# A minibinder against a Herbaspirillum YoeB family toxin

The target is a type II toxin-antitoxin system YoeB family toxin from Herbaspirillum.

Target sequence: MKLLLTPGAAEDLDFWQATDRPFAEKICRILRKLKHGQPLPGHQITQLPLNLHGLNAVRVSAEHRIVFERLRDDIIVHQCRFHI

Starting binder: QDEIIEFLEFLLEVFEKNFQKFYNEANDTNVSEEERKRLRKLAKIYITLYIMVYEALRYVKEKQQ

Here is the predicted structure of the unmutated complex.
């Protein structure tokens, strides 16, 4: 199983690594759990009802989520920073 | 209130359509890298808005039960 970061997700992680290292480490810990099929609390994960991608959101903090999809056996991470 | 729920459901529809639009345009091979960056930022904004409204809608529906 591979875990892949889109360019947007990589930019988000770079932002956290530069501005809030402990938060970046928290994100990386969650990503490792996803990659290895380890359980996360069910209330932390929301499966979105989008028709195109089957996206899931993992709560990292009150403000931020990890957005990912499963494609076959791979995990594609789209985002890990909510910034408008 | 039903009016609040209808409004939030409308926002979800709008945000999903905009996400799909910008996501698909960003994957088009004919766009420049600069334009692709702009489109990716827009797609991220709309999926962020979608998730915020989706969670708010679930919260409102749970409190009515």
């Amino acid at each position: 199983m591979k875990l892949l970061l889109t360019p947007g997700a990589a930019e988000d992680l770079d932002f956290w690594q530069a501005t809030d290292r402990p938060f970046a480490e928290k994100i990386c810990r969650i990503l490792r759990k996803l990659k290895h099929g380890q359980p996360l609390p069910g209330h932390q994960i929301t499966q979105l009802p989008l028709n195109l991608h089957g996206l899931n959101a993992v709560r990292v903090s009150a403000e931020h989520r990890i957005v990912f999809e499963r494609l076959r056996d791979d995990i594609i991470v789209h985002q890990c920073r909510f910034h408008i | 209130q039903d009016e609040i729920i209808e409004f939030l459901e409308f926002l979800l529809e709008v945000f999903e359509k905009n996400f799909q639009k910008f996501y698909n345009e960003a994957n088009d091979t004919n766009v420049s890298e600069e334009e692709r960056k702009r489109l990716r930022k827009l797609a991220k904004i709309y999926i962020t808005l979608y998730i915020m409204v989706y969670e708010a809608l679930r919260y409102v529906k749970e409190k009515q039960q």

All structures and binding outcomes here are computed, not measured.

## Around the target's Leu48–Leu52 loop and Arg65

The first mutant combines L49G, Y50E and R58Y in binder helix 2. Originally, Leu49 rests on target Ile84, Tyr50 covers target Leu48, Pro49 and Leu50, and Arg58 grazes target Thr46. Predicted affinity falls far below that of the start, which remains the current lead. The mutant cannot be placed reliably. A carboxylate facing a nonpolar loop and a glycine within a helix are both plausible causes.

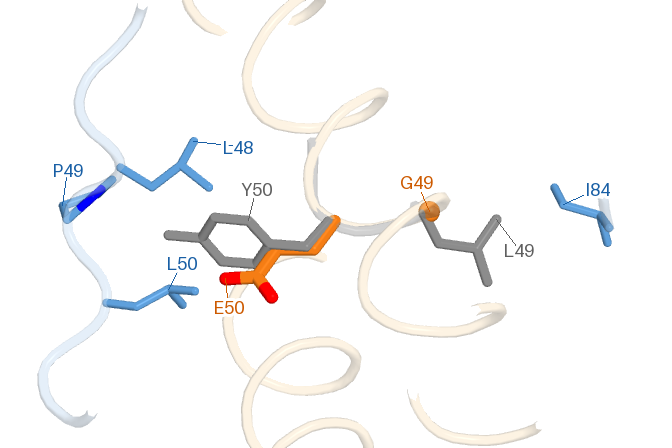
Y50E and L49G laid onto the earlier pose, with old side chains gray, new ones orange, and target Leu48, Pro49, Leu50 and Ile84 blue. Only one of the repeated predictions is pictured each time, with dashes for its possible hydrogen bonds; a bond that most other predictions lack is treated as absent in the text.

Y54T shortens a binder tyrosine that lies across target Thr46, Leu48 and Pro49. Predicted binding is reduced. Threonine only brushes Thr46, and probably lacks the reach to cover this patch.

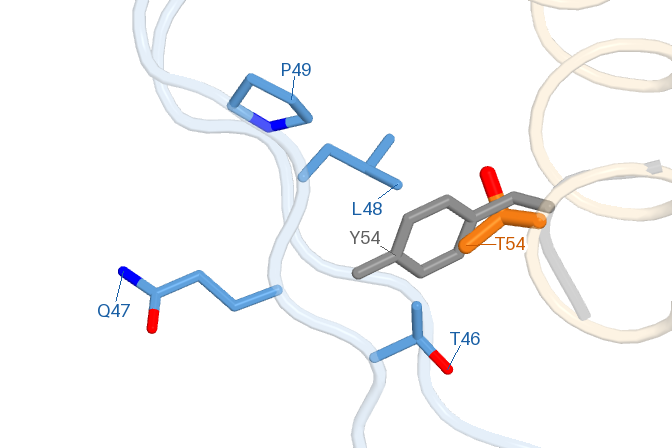
Y54T beside target Thr46, Gln47, Leu48 and Pro49.

Next door, E55Q neutralizes the binder glutamate that forms a salt bridge with target Arg65. This mutant comes out far behind in the prediction, with no dependable binding geometry. Glutamine is nearly the same size, so the charge is likely what matters.

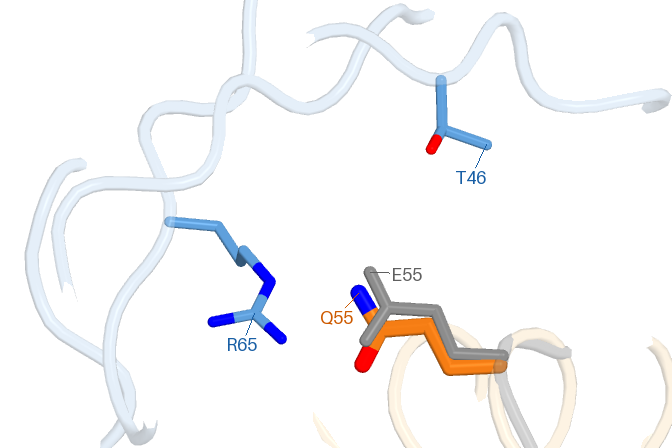
E55Q laid onto the earlier pose, near target Thr46 and Arg65.

F19L, I47S and Y54F span both binder helices. Phe19 contacts target His53 and Leu55, Ile47 meets that same leucine, and Tyr54 covers the target's Thr46 patch. Predicted affinity is much lower, and the placement is uncertain. Thinner nonpolar cover over target Leu55 could be responsible, but loss of the tyrosine hydroxyl cannot be judged separately.

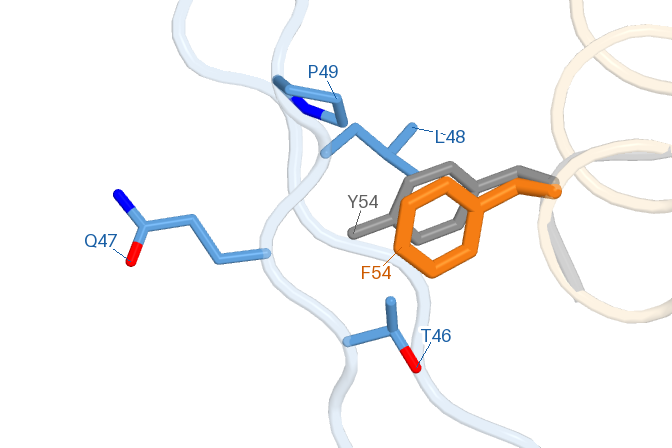
Y54F laid onto the earlier pose, against target Thr46 through Pro49.

In binder helix 1, Q20K replaces a glutamine that skims target Leu52. Predicted binding is essentially unchanged, and the substitution is not kept. The lysine finds no lasting partner, and binder Tyr50 loses contact with target Leu48. Position 20 appears peripheral.

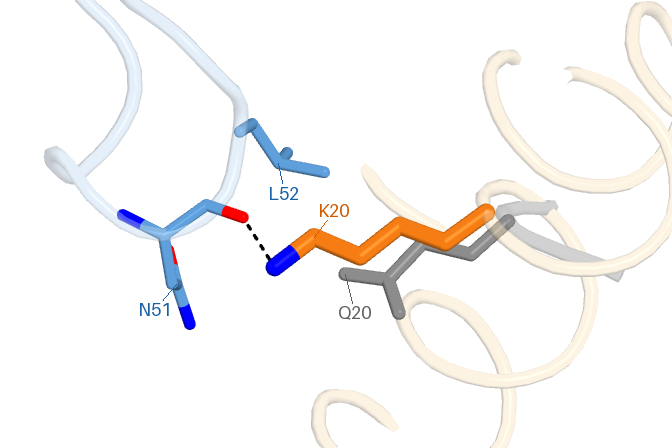
Q20K near target Asn51 and Leu52.

Y50H changes the binder ring that sits on target Leu48, Pro49 and Leu50. The mutant is far inferior by the score and has no convincing pose. Histidine is smaller and more polar, presumably a poor match for leucine and proline.

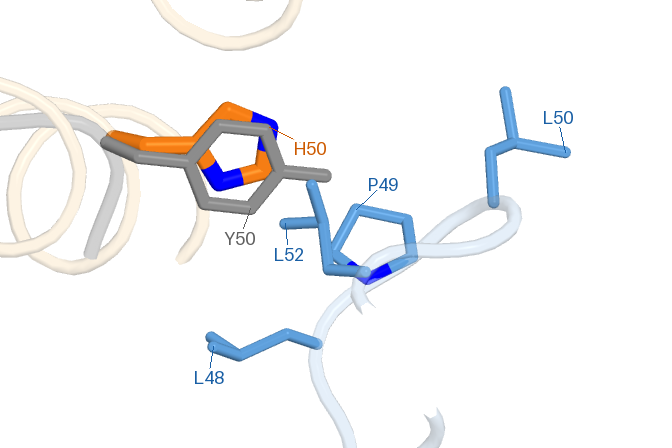
Y50H with target Leu48, Pro49, Leu50 and Leu52.

## The target's C-terminal tail and N-terminal helix

I45V, T48S and M52F come together in binder helix 2. Ile45 grazes target Ile84, while Thr48 and Met52 both lie against target Phe82 and Ile84, and Thr48 also hydrogen-bonds to target Gln79. Predicted binding is improved, and this becomes the current lead.

Val45 now meets target His83. Ser48 keeps the Gln79 bond and Phe82 contact while touching His83 and hydrogen-bonding to its backbone, and Phe52 only skims Phe82. Binder Lys44 gains contact with His83 and a salt bridge to target Glu11. Smaller side chains may let the tail settle closer, though no single substitution can take the credit.

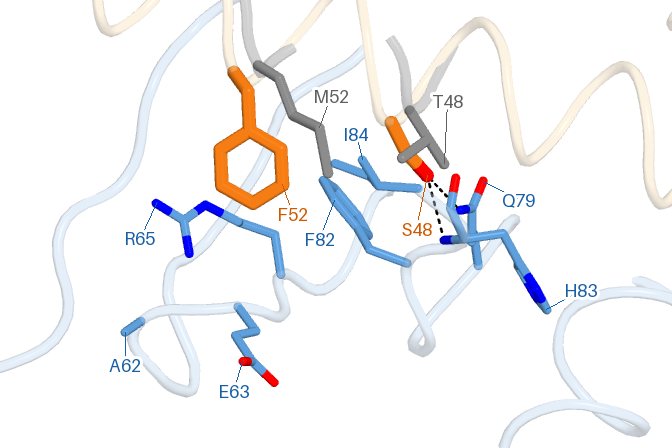
T48S and M52F among target residues including Arg65, Gln79, Phe82, His83 and Ile84.

R40K, K44E and R58K are made on this new background. Binder Arg40 touches target Pro7 and pairs with Glu11, and binder Arg58 hydrogen-bonds to target Thr46. Binder Lys44 bridges target Glu11 and Asp12, bonds to the Gly8 backbone, and contacts Gln79 and His83. Predicted affinity falls steeply, and no reliable complex emerges. The charge reversal is the main suspect, since the other substitutions preserve charge.

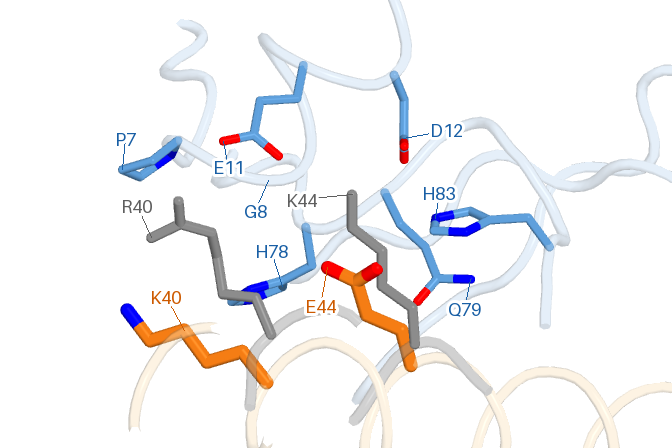
K44E and R40K facing target Pro7, Gly8, Glu11 and Asp12.

## The target's Leu48 patch and its flanks

The next mutant carries E16G, Y23R and I51T. In the current lead, Glu16 hydrogen-bonds to target Asn51 and touches Leu52, Tyr23 leans on target His78, and Ile51 sits against target Leu48 and Ala57. The mutant comes out behind in the prediction.

Gly16 and Arg23 make only glancing contacts, and Thr51 keeps Leu48 but loses Ala57. Binder Gln20 gains target Leu52, while binder Lys44 and Val45 lose target His83. The cost may be spread over several loosened contacts.

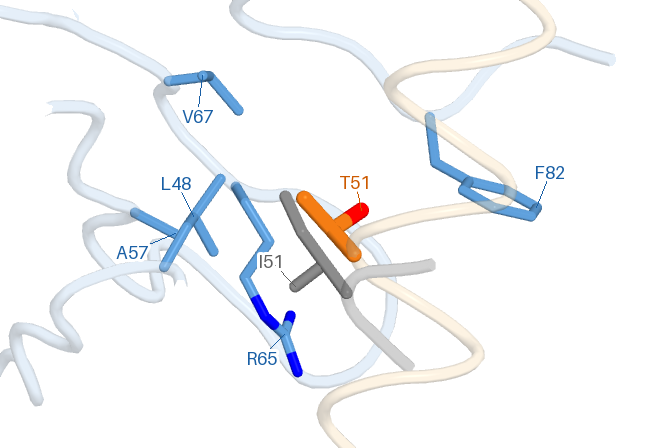
I51T among target Leu48, Ala57, Arg65, Val67 and Phe82.

Y50H returns, with binder Tyr50 now resting on target Pro49 and Leu52. Predicted binding is greatly reduced, again without a trustworthy pose. The new tail contacts apparently cannot compensate for histidine here.

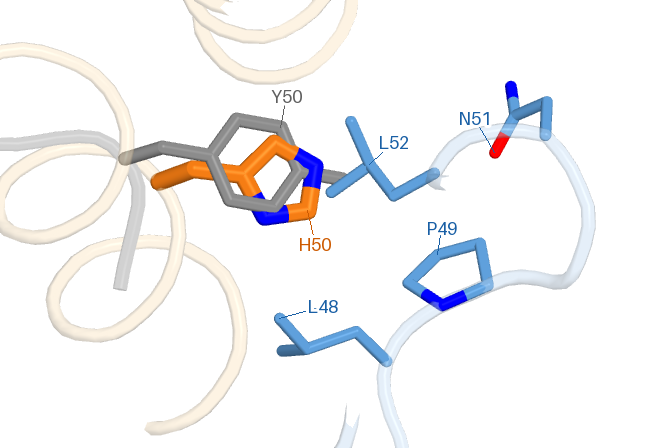
Y50H beside target Leu48, Pro49, Asn51 and Leu52.

Y54T is also repeated, replacing the ring that still spans target Thr46, Leu48 and Pro49. Predicted affinity is lower. Threonine just reaches Thr46, and binder Phe19 loses target Leu55, so reduced packing is again the likely cause.

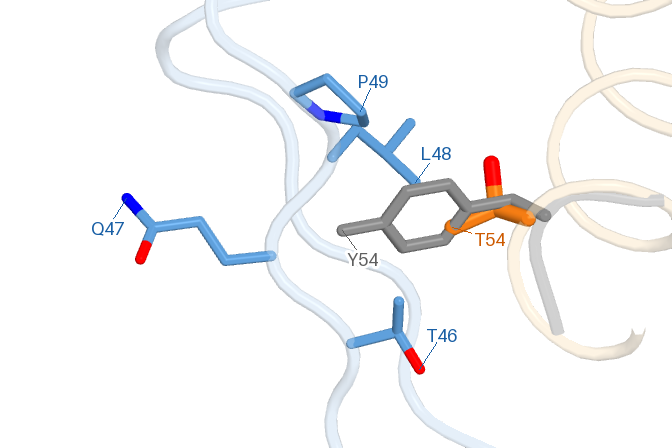
Y54T against target Thr46 through Pro49.

## From the target's Gln79 across to Thr46

E16R, S48N and R58L each replace a hydrogen-bonding binder residue: Glu16 bonds to target Asn51, Ser48 to target Gln79 and the His83 backbone, and Arg58 to target Thr46. By the score, this mutant is inferior.

Arg16 has no stable partner, Leu58 only brushes Thr46, and Asn48 holds target Gln79 and Phe82 but loses His83. Binder Lys44 also lets go of target Gly8 and Glu11. A larger residue at 48 may shift the helix, although the other substitutions could contribute.

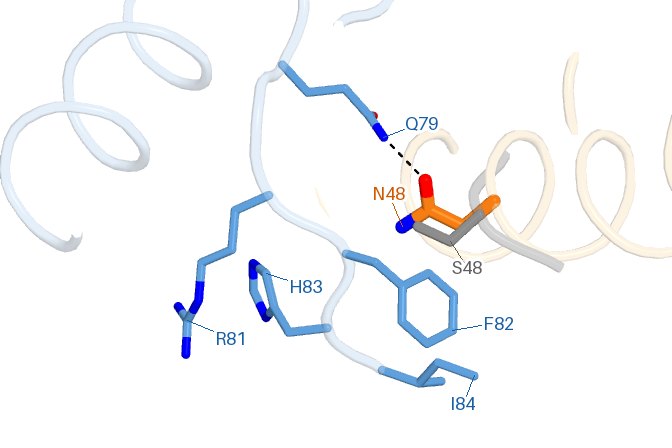
S48N with target Gln79, Phe82, His83 and Ile84.

K44E, alone this time, replaces the binder lysine paired with target Glu11 and Asp12. Predicted affinity falls sharply, and the binder has no well-defined placement. This reversal is therefore enough for a large loss, most likely through repulsion from the two target carboxylates.

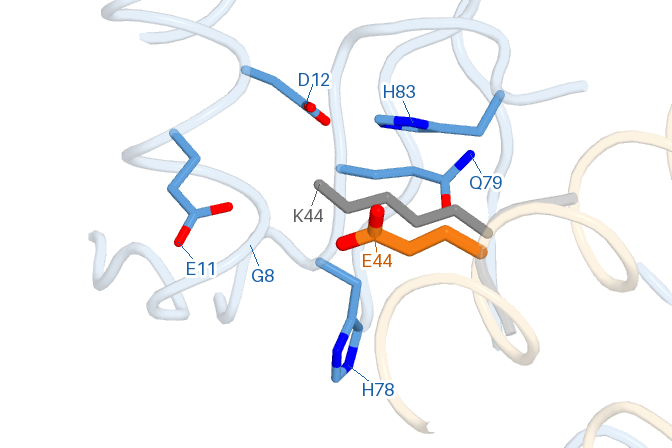
K44E near target Gly8, Glu11, Asp12, Gln79 and His83.

Y54S puts serine in place of the tyrosine covering target Thr46, Leu48 and Pro49. The prediction puts it far behind the current lead, with no credible docking. Serine fares worse than threonine did, perhaps because it retains even less nonpolar surface.

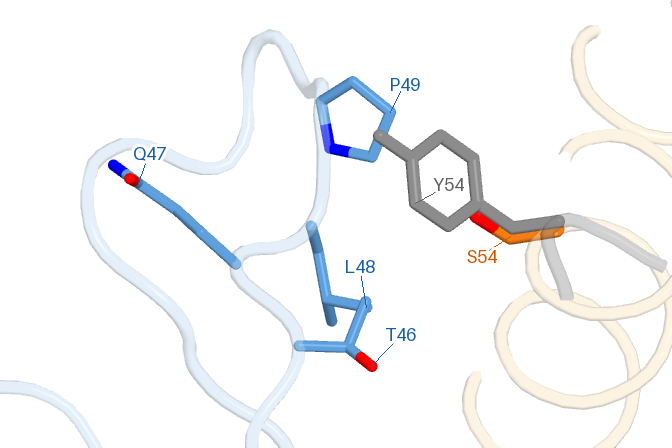
Y54S beside target Thr46, Gln47, Leu48 and Pro49.

E16Q, V45L and S48H alter the binder glutamate bonded to target Asn51 and the valine and serine that meet target His83. Predicted binding is strongly reduced. Gln16 still bonds to Asn51 and His48 to target Gln79, but neither Leu45 nor His48 holds His83. Binder Lys44 again loses target Gly8 and Glu11, though binder Phe19 and Tyr23 gain target His53. As in the mutant containing Asn48, the pattern suggests little room beside the tail.

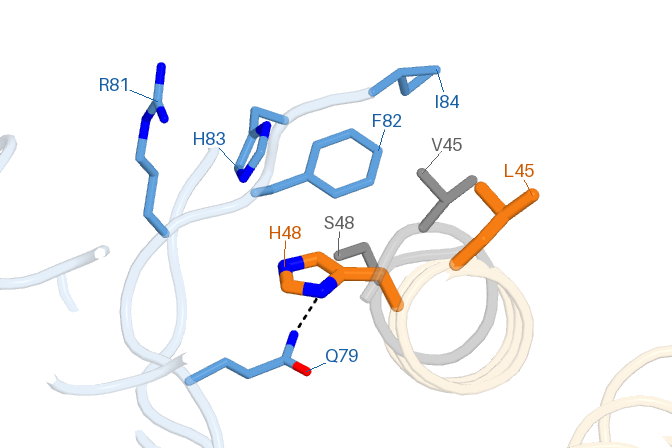
S48H and V45L by target Gln79, Phe82, His83 and Ile84.

## The target's Thr46–Leu55 segment

F19Y adds a hydroxyl to the helix 1 ring that contacts target Leu52 and Leu55. Predicted affinity rises, and the substitution joins the current lead. Tyr19 keeps Leu55, binder Glu16 and Tyr50 trade target Leu52 for Leu50, and binder Lys41 gains target His83. No hydrogen bond from the hydroxyl to the target appears, so the contacts give no direct explanation. A small resettling of the interface is possible.

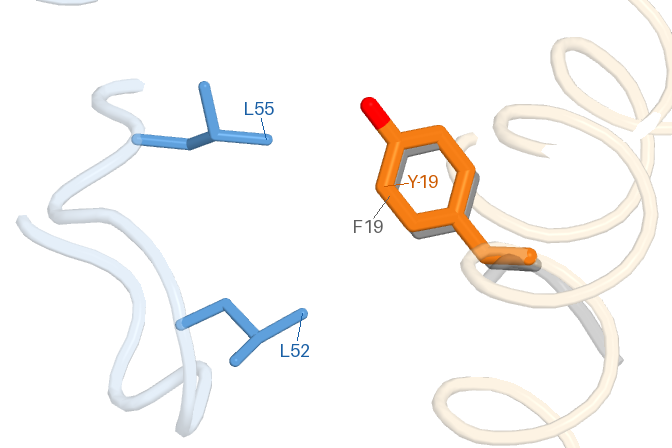
F19Y with target Leu52 and Leu55.

E16L, Y19K and Y50F follow. Binder Glu16 contacts target Leu50 and bonds to the Asn51 backbone, Tyr19 rests on target Leu55, and Tyr50 covers target Leu48 through Leu50. Predicted affinity is far lower.

The binder adopts a different pose, with Leu16 on target Thr6, Lys19 bonding to target Gln79 and the His78 backbone, and Phe50 on target Ile76 and His78. Together the substitutions seem to release the original site, which says little about Y50F alone.

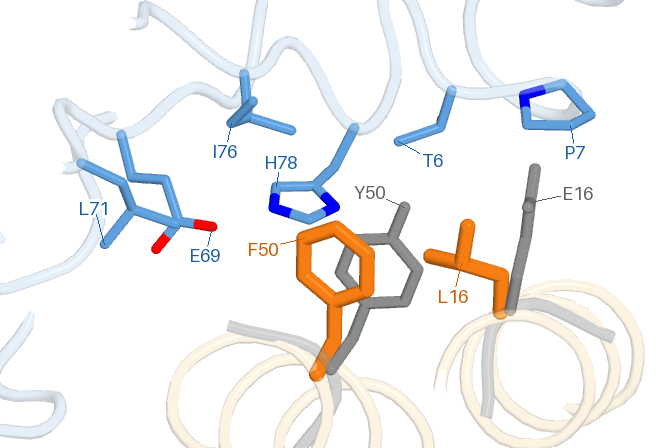
Y50F and E16L, with the old binder laid onto the new pose, near target Thr6, Ile76 and His78.

Y54T is now tried alongside Tyr19, with binder Tyr54 still lying on target Thr46, Leu48 and Pro49. Predicted binding is reduced. Threonine touches each only lightly, and a new contact between binder Ile47 and target Leu48 apparently does not replace the ring.

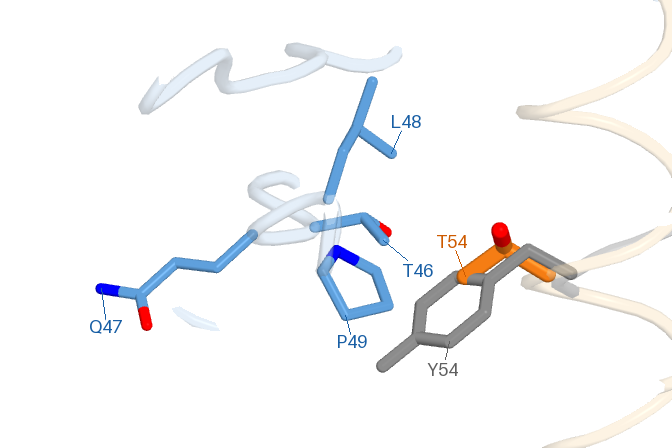
Y54T facing target Thr46 through Pro49.

## The whole interface

The best design carries F19Y, I45V, T48S and M52F. It comes out far ahead of the start in the prediction, with a confidently modelled interface.

Final binder: QDEIIEFLEFLLEVFEKNYQKFYNEANDTNVSEEERKRLRKLAKVYISLYIFVYEALRYVKEKQQ

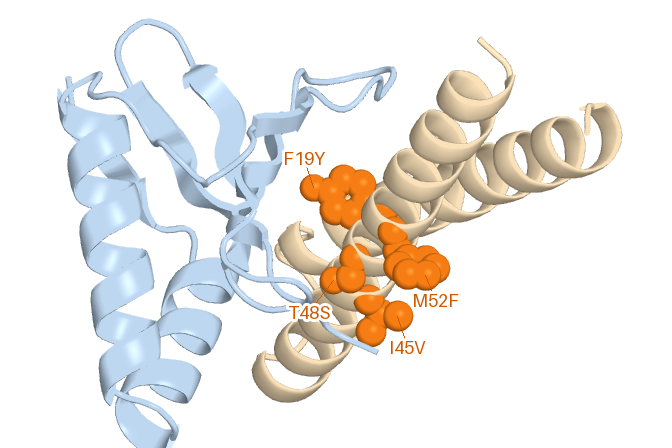
The final complex, with the target pale blue, the binder pale orange, and side chains that differ from the start as orange spheres.

The predictions favor a binder whose second helix pairs nonpolar packing with matched charges. Large aromatic rings at 50 and 54, supported by Ile51, cover the surface around target Leu48 and Pro49. Positive Lys44, accompanied by Arg40, faces the target's acidic Glu11 and Asp12 patch, and negative Glu55 meets target Arg65. On helix 1, tyrosine is preferred to phenylalanine at 19, against target Leu55.

Small residues at binder positions 45 and 48 appear to suit target Gln79 and His83, and Glu16 and Tyr23 seem worth keeping, though these positions were only changed in combination. The predictions argue against shrinking the rings at 50 or 54, reversing the charge at 44, neutralizing 55 and, more tentatively, adding bulk at 45 and 48.